An arginine on one of the target's strands stood out at the binding site, its positive charge flanked by a loop tryptophan and a stretch of largely hydrophobic surface. The target was a bacterial ammonia monooxygenase, or possibly one domain of it, and the binder was a 64-residue minibinder. All structures and outcomes described here were computed, and none was measured in an assay.

Target sequence: MTRLLSAVLADYGPGMVAFWCPGCQSNHPIRVGPEGHGASWGYNGNPDKPTFTPSVLIRTGHHIPSQAGKRCWCDANRERVEQGKEPHHFTCDVCHSFVTDGRIQFLSDCTHALAGQTVDLPEWPK

Starting binder sequence: EKRYRYKLAEYVFIEYWQEEGTNIWVVELEYVNKKGELELEIFTFRQEGKRFILIQYSHIMART

A model of the two together, with the target as the first chain:
Amino acid sequence: MTRLLSAVLADYGPGMVAFWCPGCQSNHPIRVGPEGHGASWGYNGNPDKPTFTPSVLIRTGHHIPSQAGKRCWCDANRERVEQGKEPHHFTCDVCHSFVTDGRIQFLSDCTHALAGQTVDLPEWPK
Amino acid sequence: EKRYRYKLAEYVFIEYWQEEGTNIWVVELEYVNKKGELELEIFTFRQEGKRFILIQYSHIMART
């Protein structure tokens, strides 16, 4: 079960936190430590109004550079629909955001409905 | 939850864990690319008996 540091930020294990992304409707884990053990985002240490630096860019499917030009979820989903089946849950997406003082600013390259909008981070679902 | 973390090279780490109270396992690969930018590759599996089903693969990046 999700252990919350605040209404908007979850404990995601040692050196990791996660926020709920209203655009992707999923969690986004962020490495914020331990210091000196690997790469991490900067984090202002305020779980009620988190700031992460720099931006958070997420790619899935054919948007991942190493997967470009390879068979992706778009191909698999198209084939399933052509066979009269339901598509898979997985899709090829981009989510690009800045999280500042508890608000999330989505850049226009997001593939979801909140592209180009800035909203408050939502409370974690249930 | 217990996490298993290993340094594979300078600025290259792998970590995995089971989410507490679930059958979900997460494997995280973290590294710095040739431009000096932070990369996370996260693989999420649902355990079904002795099988692990990949249910999500995400590439998460810190970008200026």

In the starting model, the binder's middle strands faced that arginine, R31, while its fifth strand paired with the target strand running from S55 to R59. Each design was made from, and compared with, the best one so far, called the parent.

The first replacement, E30→K, changed a third-strand glutamate that lay against target R31 and formed a salt bridge with it. In predicted binding, the design underperformed the parent and was dropped. It could not be placed reliably on the target, but reversing the charge probably turned attraction into repulsion.

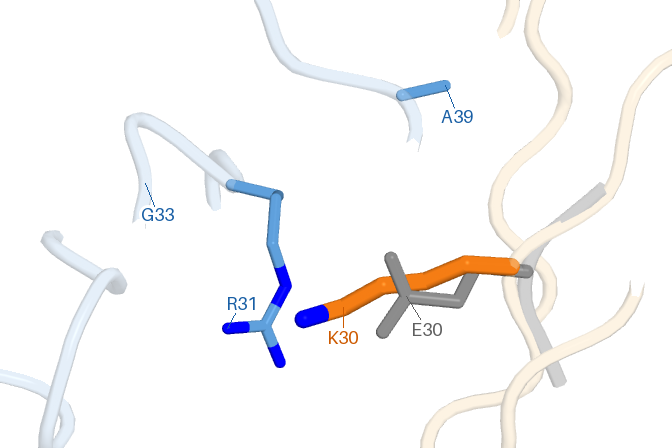
E30→K laid onto the parent's pose near target R31, G33 and A39, with the old side chain gray, the new one orange and target residues blue. Here and below, any dashes link polar atoms that lie close in one sampled model; the description keeps to bonds found in a majority of the models.

Y57→S replaced a fifth-strand tyrosine that rested on target I64. This design behaved in the model as a poorer binder and was not kept. Its bound position was uncertain, though serine was presumably too short to cover the isoleucine as the ring had.

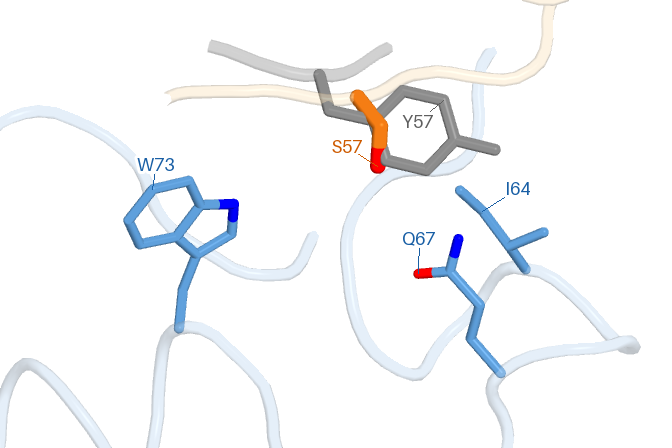
Y57→S beside target I64, Q67 and W73.

R3→Q altered a loop arginine that hydrogen-bonded to the backbone of target Y12, touched G13 and P14, and lay near the like charge of R31. The replacement was predicted to be detrimental, and the parent stayed. No dependable complex emerged. Arginine's reach and hydrogen bonding may have been worth more than any relief from repulsion.

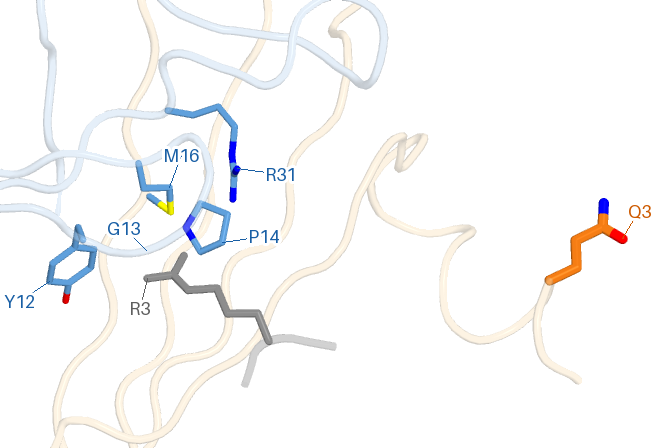
R3→Q laid onto the parent's pose near target Y12, G13, P14 and R31.

I60→L reshaped a fifth-strand side chain nestled among target P29, W41 and I58. Modelled binding was weaker than in the parent, so isoleucine remained. The design found no well-defined placement. Since the two residues are alike in size and hydrophobicity, the pocket probably preferred isoleucine's branching near the backbone.

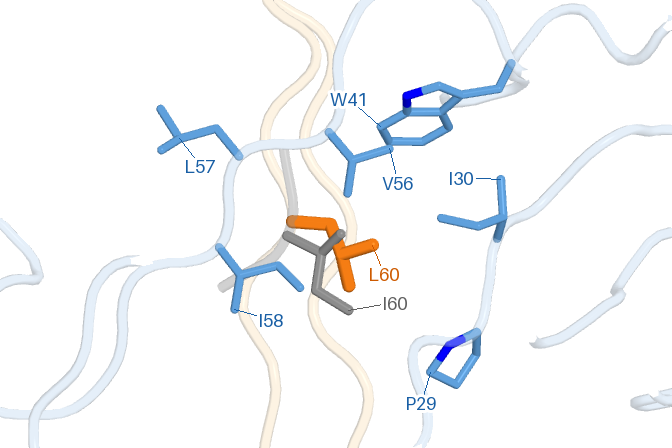
I60→L among target P29, W41, V56 and I58.

Y11→H changed a binder loop residue that had no lasting contact with the target. The design was predicted to outperform the parent by a wide margin and took its place. Histidine made no lasting contact either, so contacts at this position did not explain the gain.

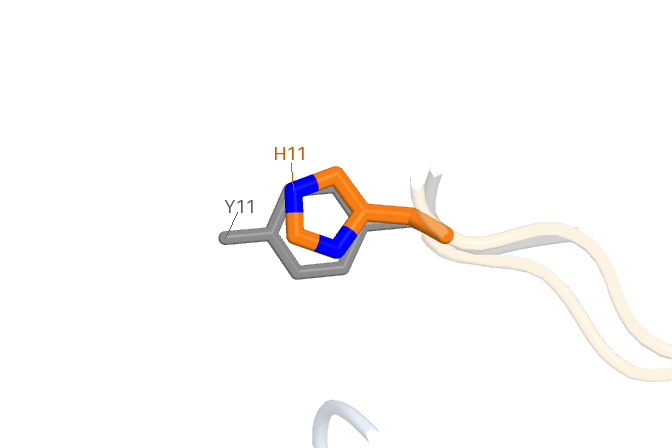
Y11→H, with no target residue close enough to be drawn.

R3→E reversed the charge of the binder arginine, which in this parent still hydrogen-bonded to the backbone of target Y12. The design was modelled as a severely compromised binder and was discarded. Its geometry was unresolved, but glutamate cannot donate a side-chain hydrogen bond to a backbone carbonyl. As with glutamine, the loss of a long, positively charged donor was the likely cost.

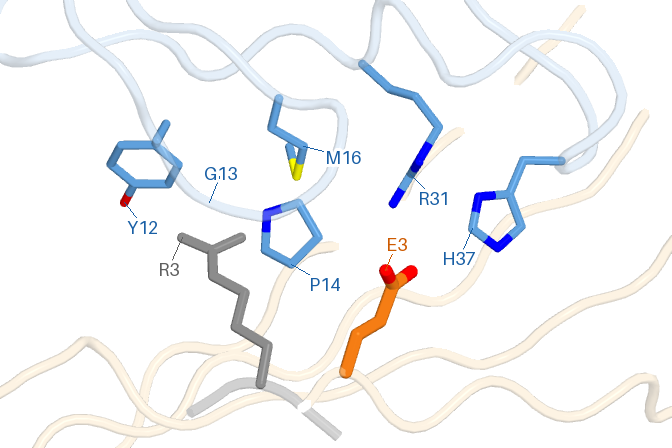
R3→E near target Y12, P14, R31 and H37.

L38→H and Y57→F were introduced together. The fourth-strand leucine had lain against target R31, A39, S40 and W41, and the tyrosine against I64 and Q67. For predicted binding the pair was detrimental, and neither was retained. Phenylalanine preserved the tyrosine's contacts, whereas histidine kept A39 and hydrogen-bonded to the S40 backbone but lost R31 and W41. Elsewhere, binder F13 reached target G38, and binder L40 and R3 drew closer to R31. Lost packing at position 38 was a plausible cause, although the missing tyrosine hydroxyl could also have mattered.

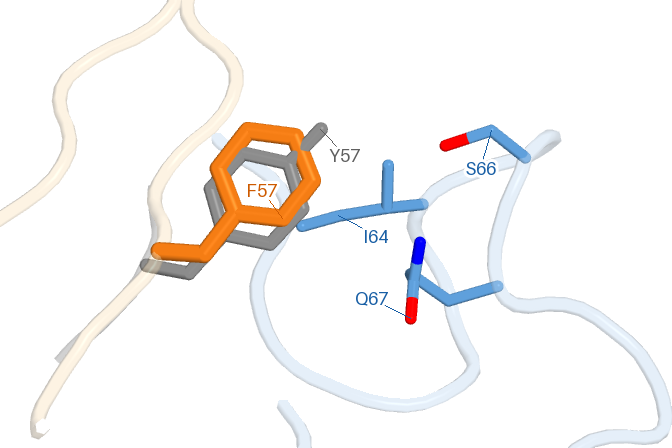
Y57→F beside target I64, S66 and Q67.

Y57→G removed the side chain that covered target I64 and Q67. Computed binding was far weaker than in the parent, which remained in place. No trustworthy arrangement was obtained. Like serine, glycine lacked the ring, and its flexibility may also have loosened the strand that paired with the target.

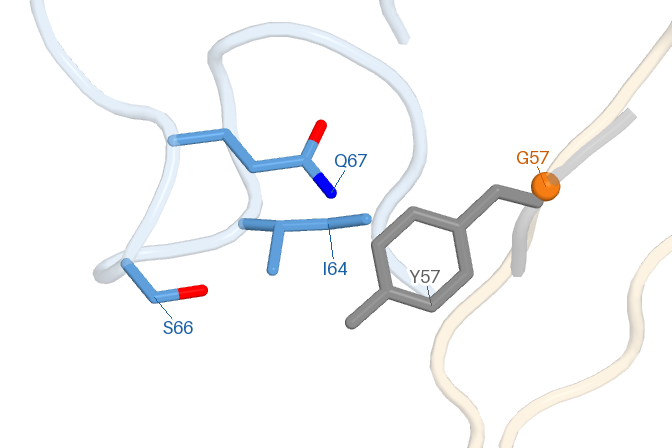
Y57→G beside target I64, S66 and Q67.

R63→E changed a fifth-strand arginine whose backbone hydrogen-bonded to target S55 and whose side chain lay on L57, close to the positive R59. The design outperformed the parent in the prediction and succeeded it. Glutamate kept the S55 and L57 contacts and added a hydrogen bond to target H96, while binder M61 lost its packing against R59. Removing the close approach of like charges probably helped, and the new bond's contribution was uncertain.

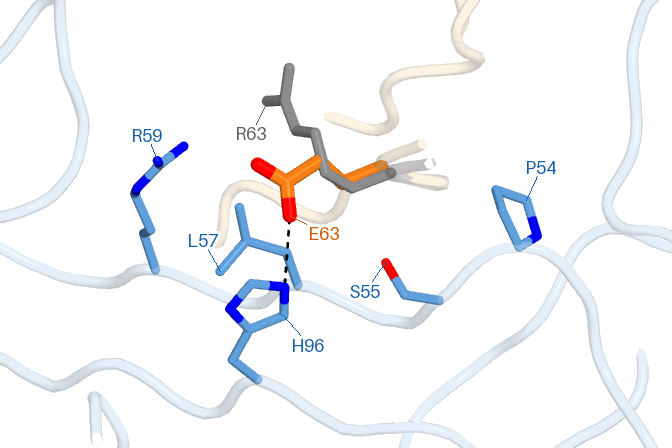
R63→E near target S55, L57, R59 and H96.

E15→G removed a second-strand carboxylate that formed a salt bridge with target R31. In the model this design behaved as a much poorer binder, and it was set aside. Its position on the target was indeterminate. Both the lost charge pairing and glycine's poor fit to a strand could have contributed.

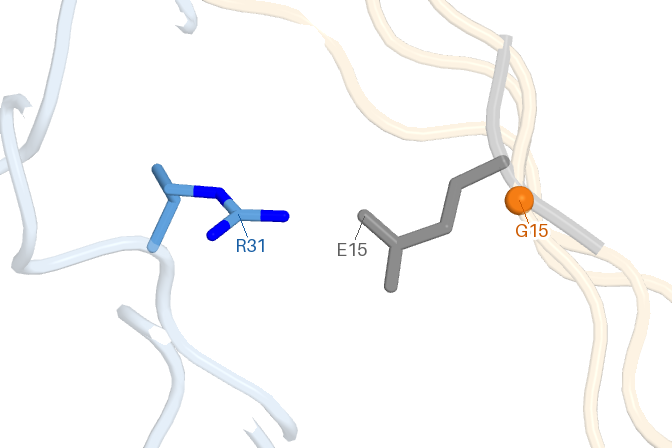
E15→G beside target R31.

L38→F was combined with M61→V. The leucine had touched target R31 and the A39–W41 loop, while the fifth-strand methionine met target L57 through both backbone pairing and packing. The combination was predicted to be strongly detrimental and was not carried forward. Valine kept both interactions with L57, but phenylalanine touched only A39 and S40. Binder I60 also lost target P29, while binder E30 settled against R31. The rigid ring may have fitted poorly and disturbed nearby packing, though valine's share could not be separated.

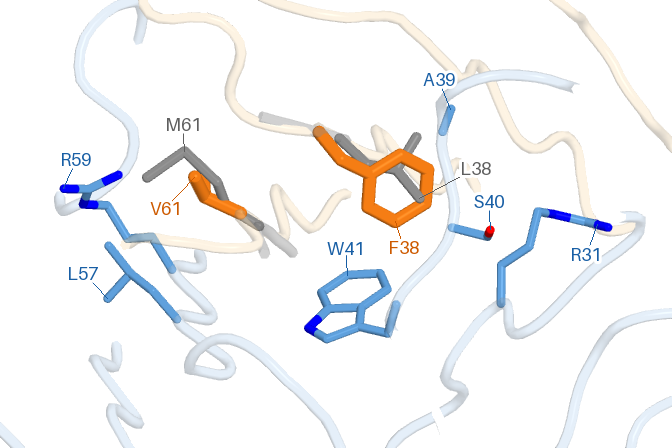
L38→F and M61→V with target R31, A39, S40, W41 and L57.

S58→T and E63→K both fell on the fifth strand. The serine had only grazed target R59, T60 and I64, and the glutamate had engaged S55, L57 and H96. Predicted binding was stronger than in the parent, and this design became the new parent. Threonine packed against target T60, while lysine kept the S55 and L57 contacts and gave up H96. Unlike the earlier arginine, it showed no close approach to R59. Threonine's extra methyl group and preference for strands may have helped, but neither replacement was tested alone.

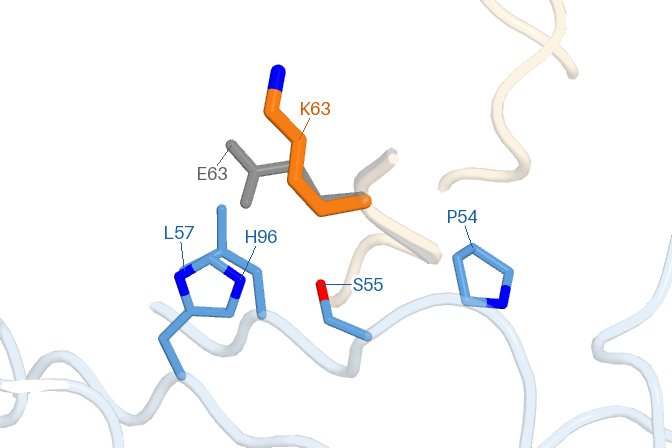
E63→K near target P54, S55, L57 and H96.

L38→A and M61→I again changed the leucine beside target R31 and A39–W41 and the methionine on target L57. In predicted standing the design roughly matched the parent, which was retained. Alanine touched only A39 and S40, and isoleucine kept the L57 interactions. Binder V32 gained target G38 and A39, and binder E30 packed against R31, but binder K63 lost its backbone pairing with S55. A small residue at position 38 perhaps let its neighbours move in and offset the losses.

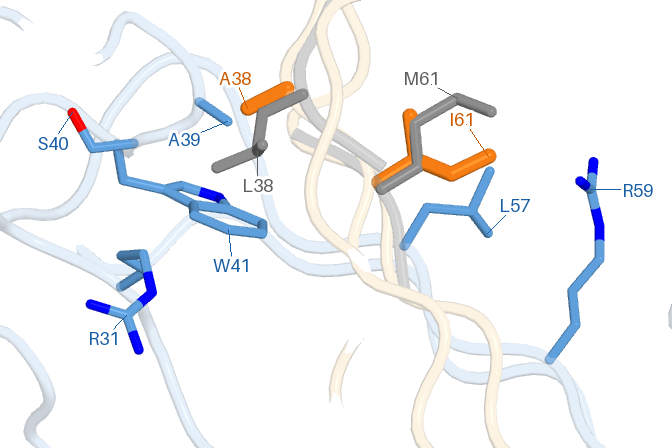
L38→A and M61→I with target R31, A39, S40, W41 and L57.

Q56→K was paired with M61→I. The fifth-strand glutamine had hydrogen-bonded to target W73 and leaned on F90, while the methionine lay on L57. The design was modelled as a compromised binder and was dropped. Lysine left both aromatic residues and merely brushed target S26 and N27, and the neighbouring binder residues Y57 and T58 lost their packing. Contacts gained by binder R3, W17 and L40 with target G13, Y12 and R31, respectively, apparently did not compensate. Isoleucine kept L57 and had been tolerated in the previous design, making lysine the likelier cause.

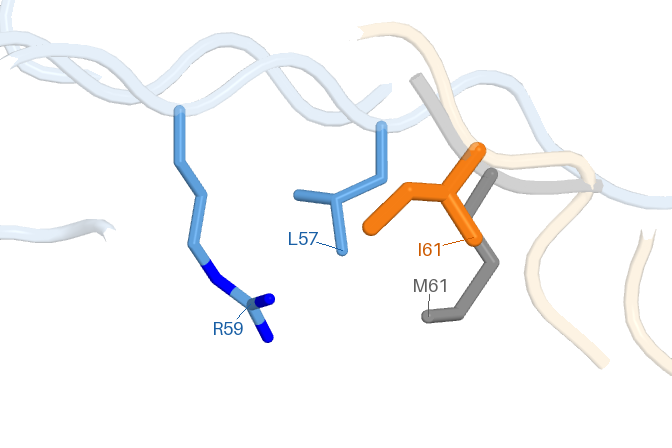
M61→I beside target L57 and R59.

E19→W and L38→Y placed aromatic rings at a binder loop position with no persistent contact and at the leucine against target R31 and A39–W41. For computed binding the pair was highly detrimental, and the parent stood. Tryptophan reached target Y12, as did binder W17. Tyrosine spanned target G38 to W41 but lost R31, against which binder E30 now packed. These mostly added contacts did not account for so large a decline.

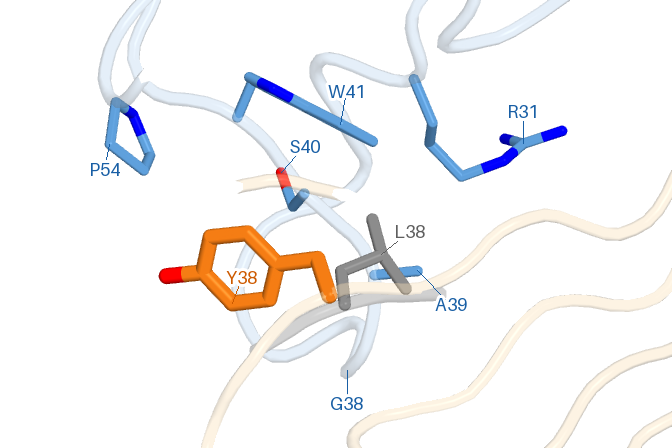
L38→Y near target R31, G38, A39, S40 and W41.

K63→N shortened the residue that lay on target L57 and bonded to S55 through its backbone. Binding was predicted to be weaker than in the parent, so lysine stayed. Asparagine kept those contacts and hydrogen-bonded to target H96, as glutamate had, suggesting that this bond alone conferred little advantage. Lysine's longer chain may have suited the strand and L57 better.

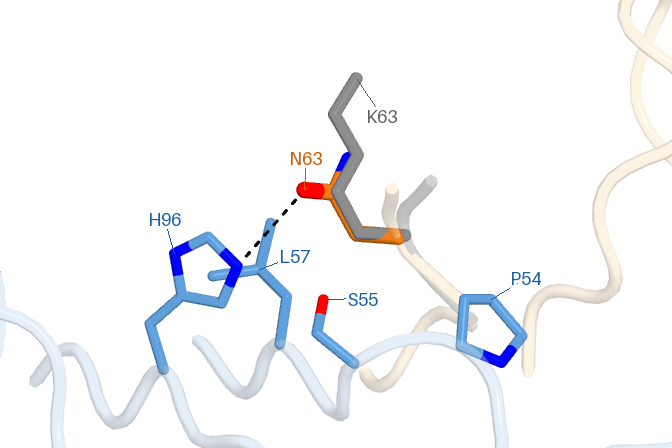
K63→N near target P54, S55, L57 and H96.

The best design overall carried Y11→H, S58→T and R63→K relative to the start. Its predicted binding was far better, and its interface was modelled with confidence.

Final binder sequence: EKRYRYKLAEHVFIEYWQEEGTNIWVVELEYVNKKGELELEIFTFRQEGKRFILIQYTHIMAKT

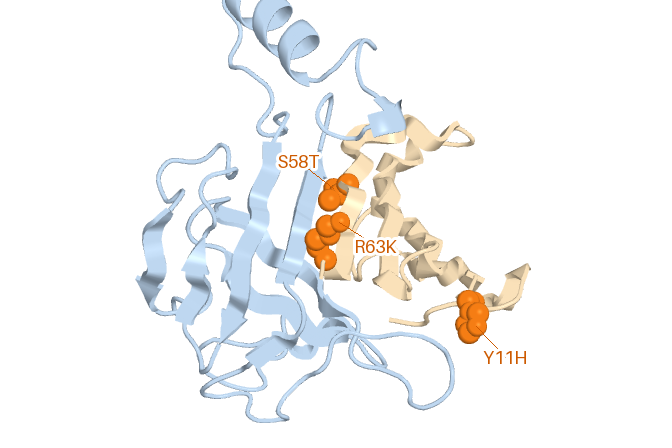
The whole final complex, with the target pale blue, the binder pale orange and side chains that differ from the start as orange spheres.

Taken together, the predictions favored a binder that met target R31 with acidic side chains at positions 15, 28 and 30, and paired with the S55–R59 strand through the backbone at 59, 61 and 63. Along that binder strand they favored glutamine at 56 for target W73 and F90, a ring at 57 for I64 and Q67, and isoleucine at 60 for the P29, W41 and I58 pocket. Threonine at 58 and lysine at 63 were preferred as a pair. Elsewhere, the preferred binder kept arginine at 3 for the target Y12 backbone and leucine at 38 beside W41, and carried histidine at 11 for reasons the contacts left open. The predictions argued against removing or reversing the acidic charges facing R31, stripping the ring from position 57, or placing asparagine at 63. Less certainly, because these came with other replacements, they also disfavored lysine at 56 and aromatic side chains at 38.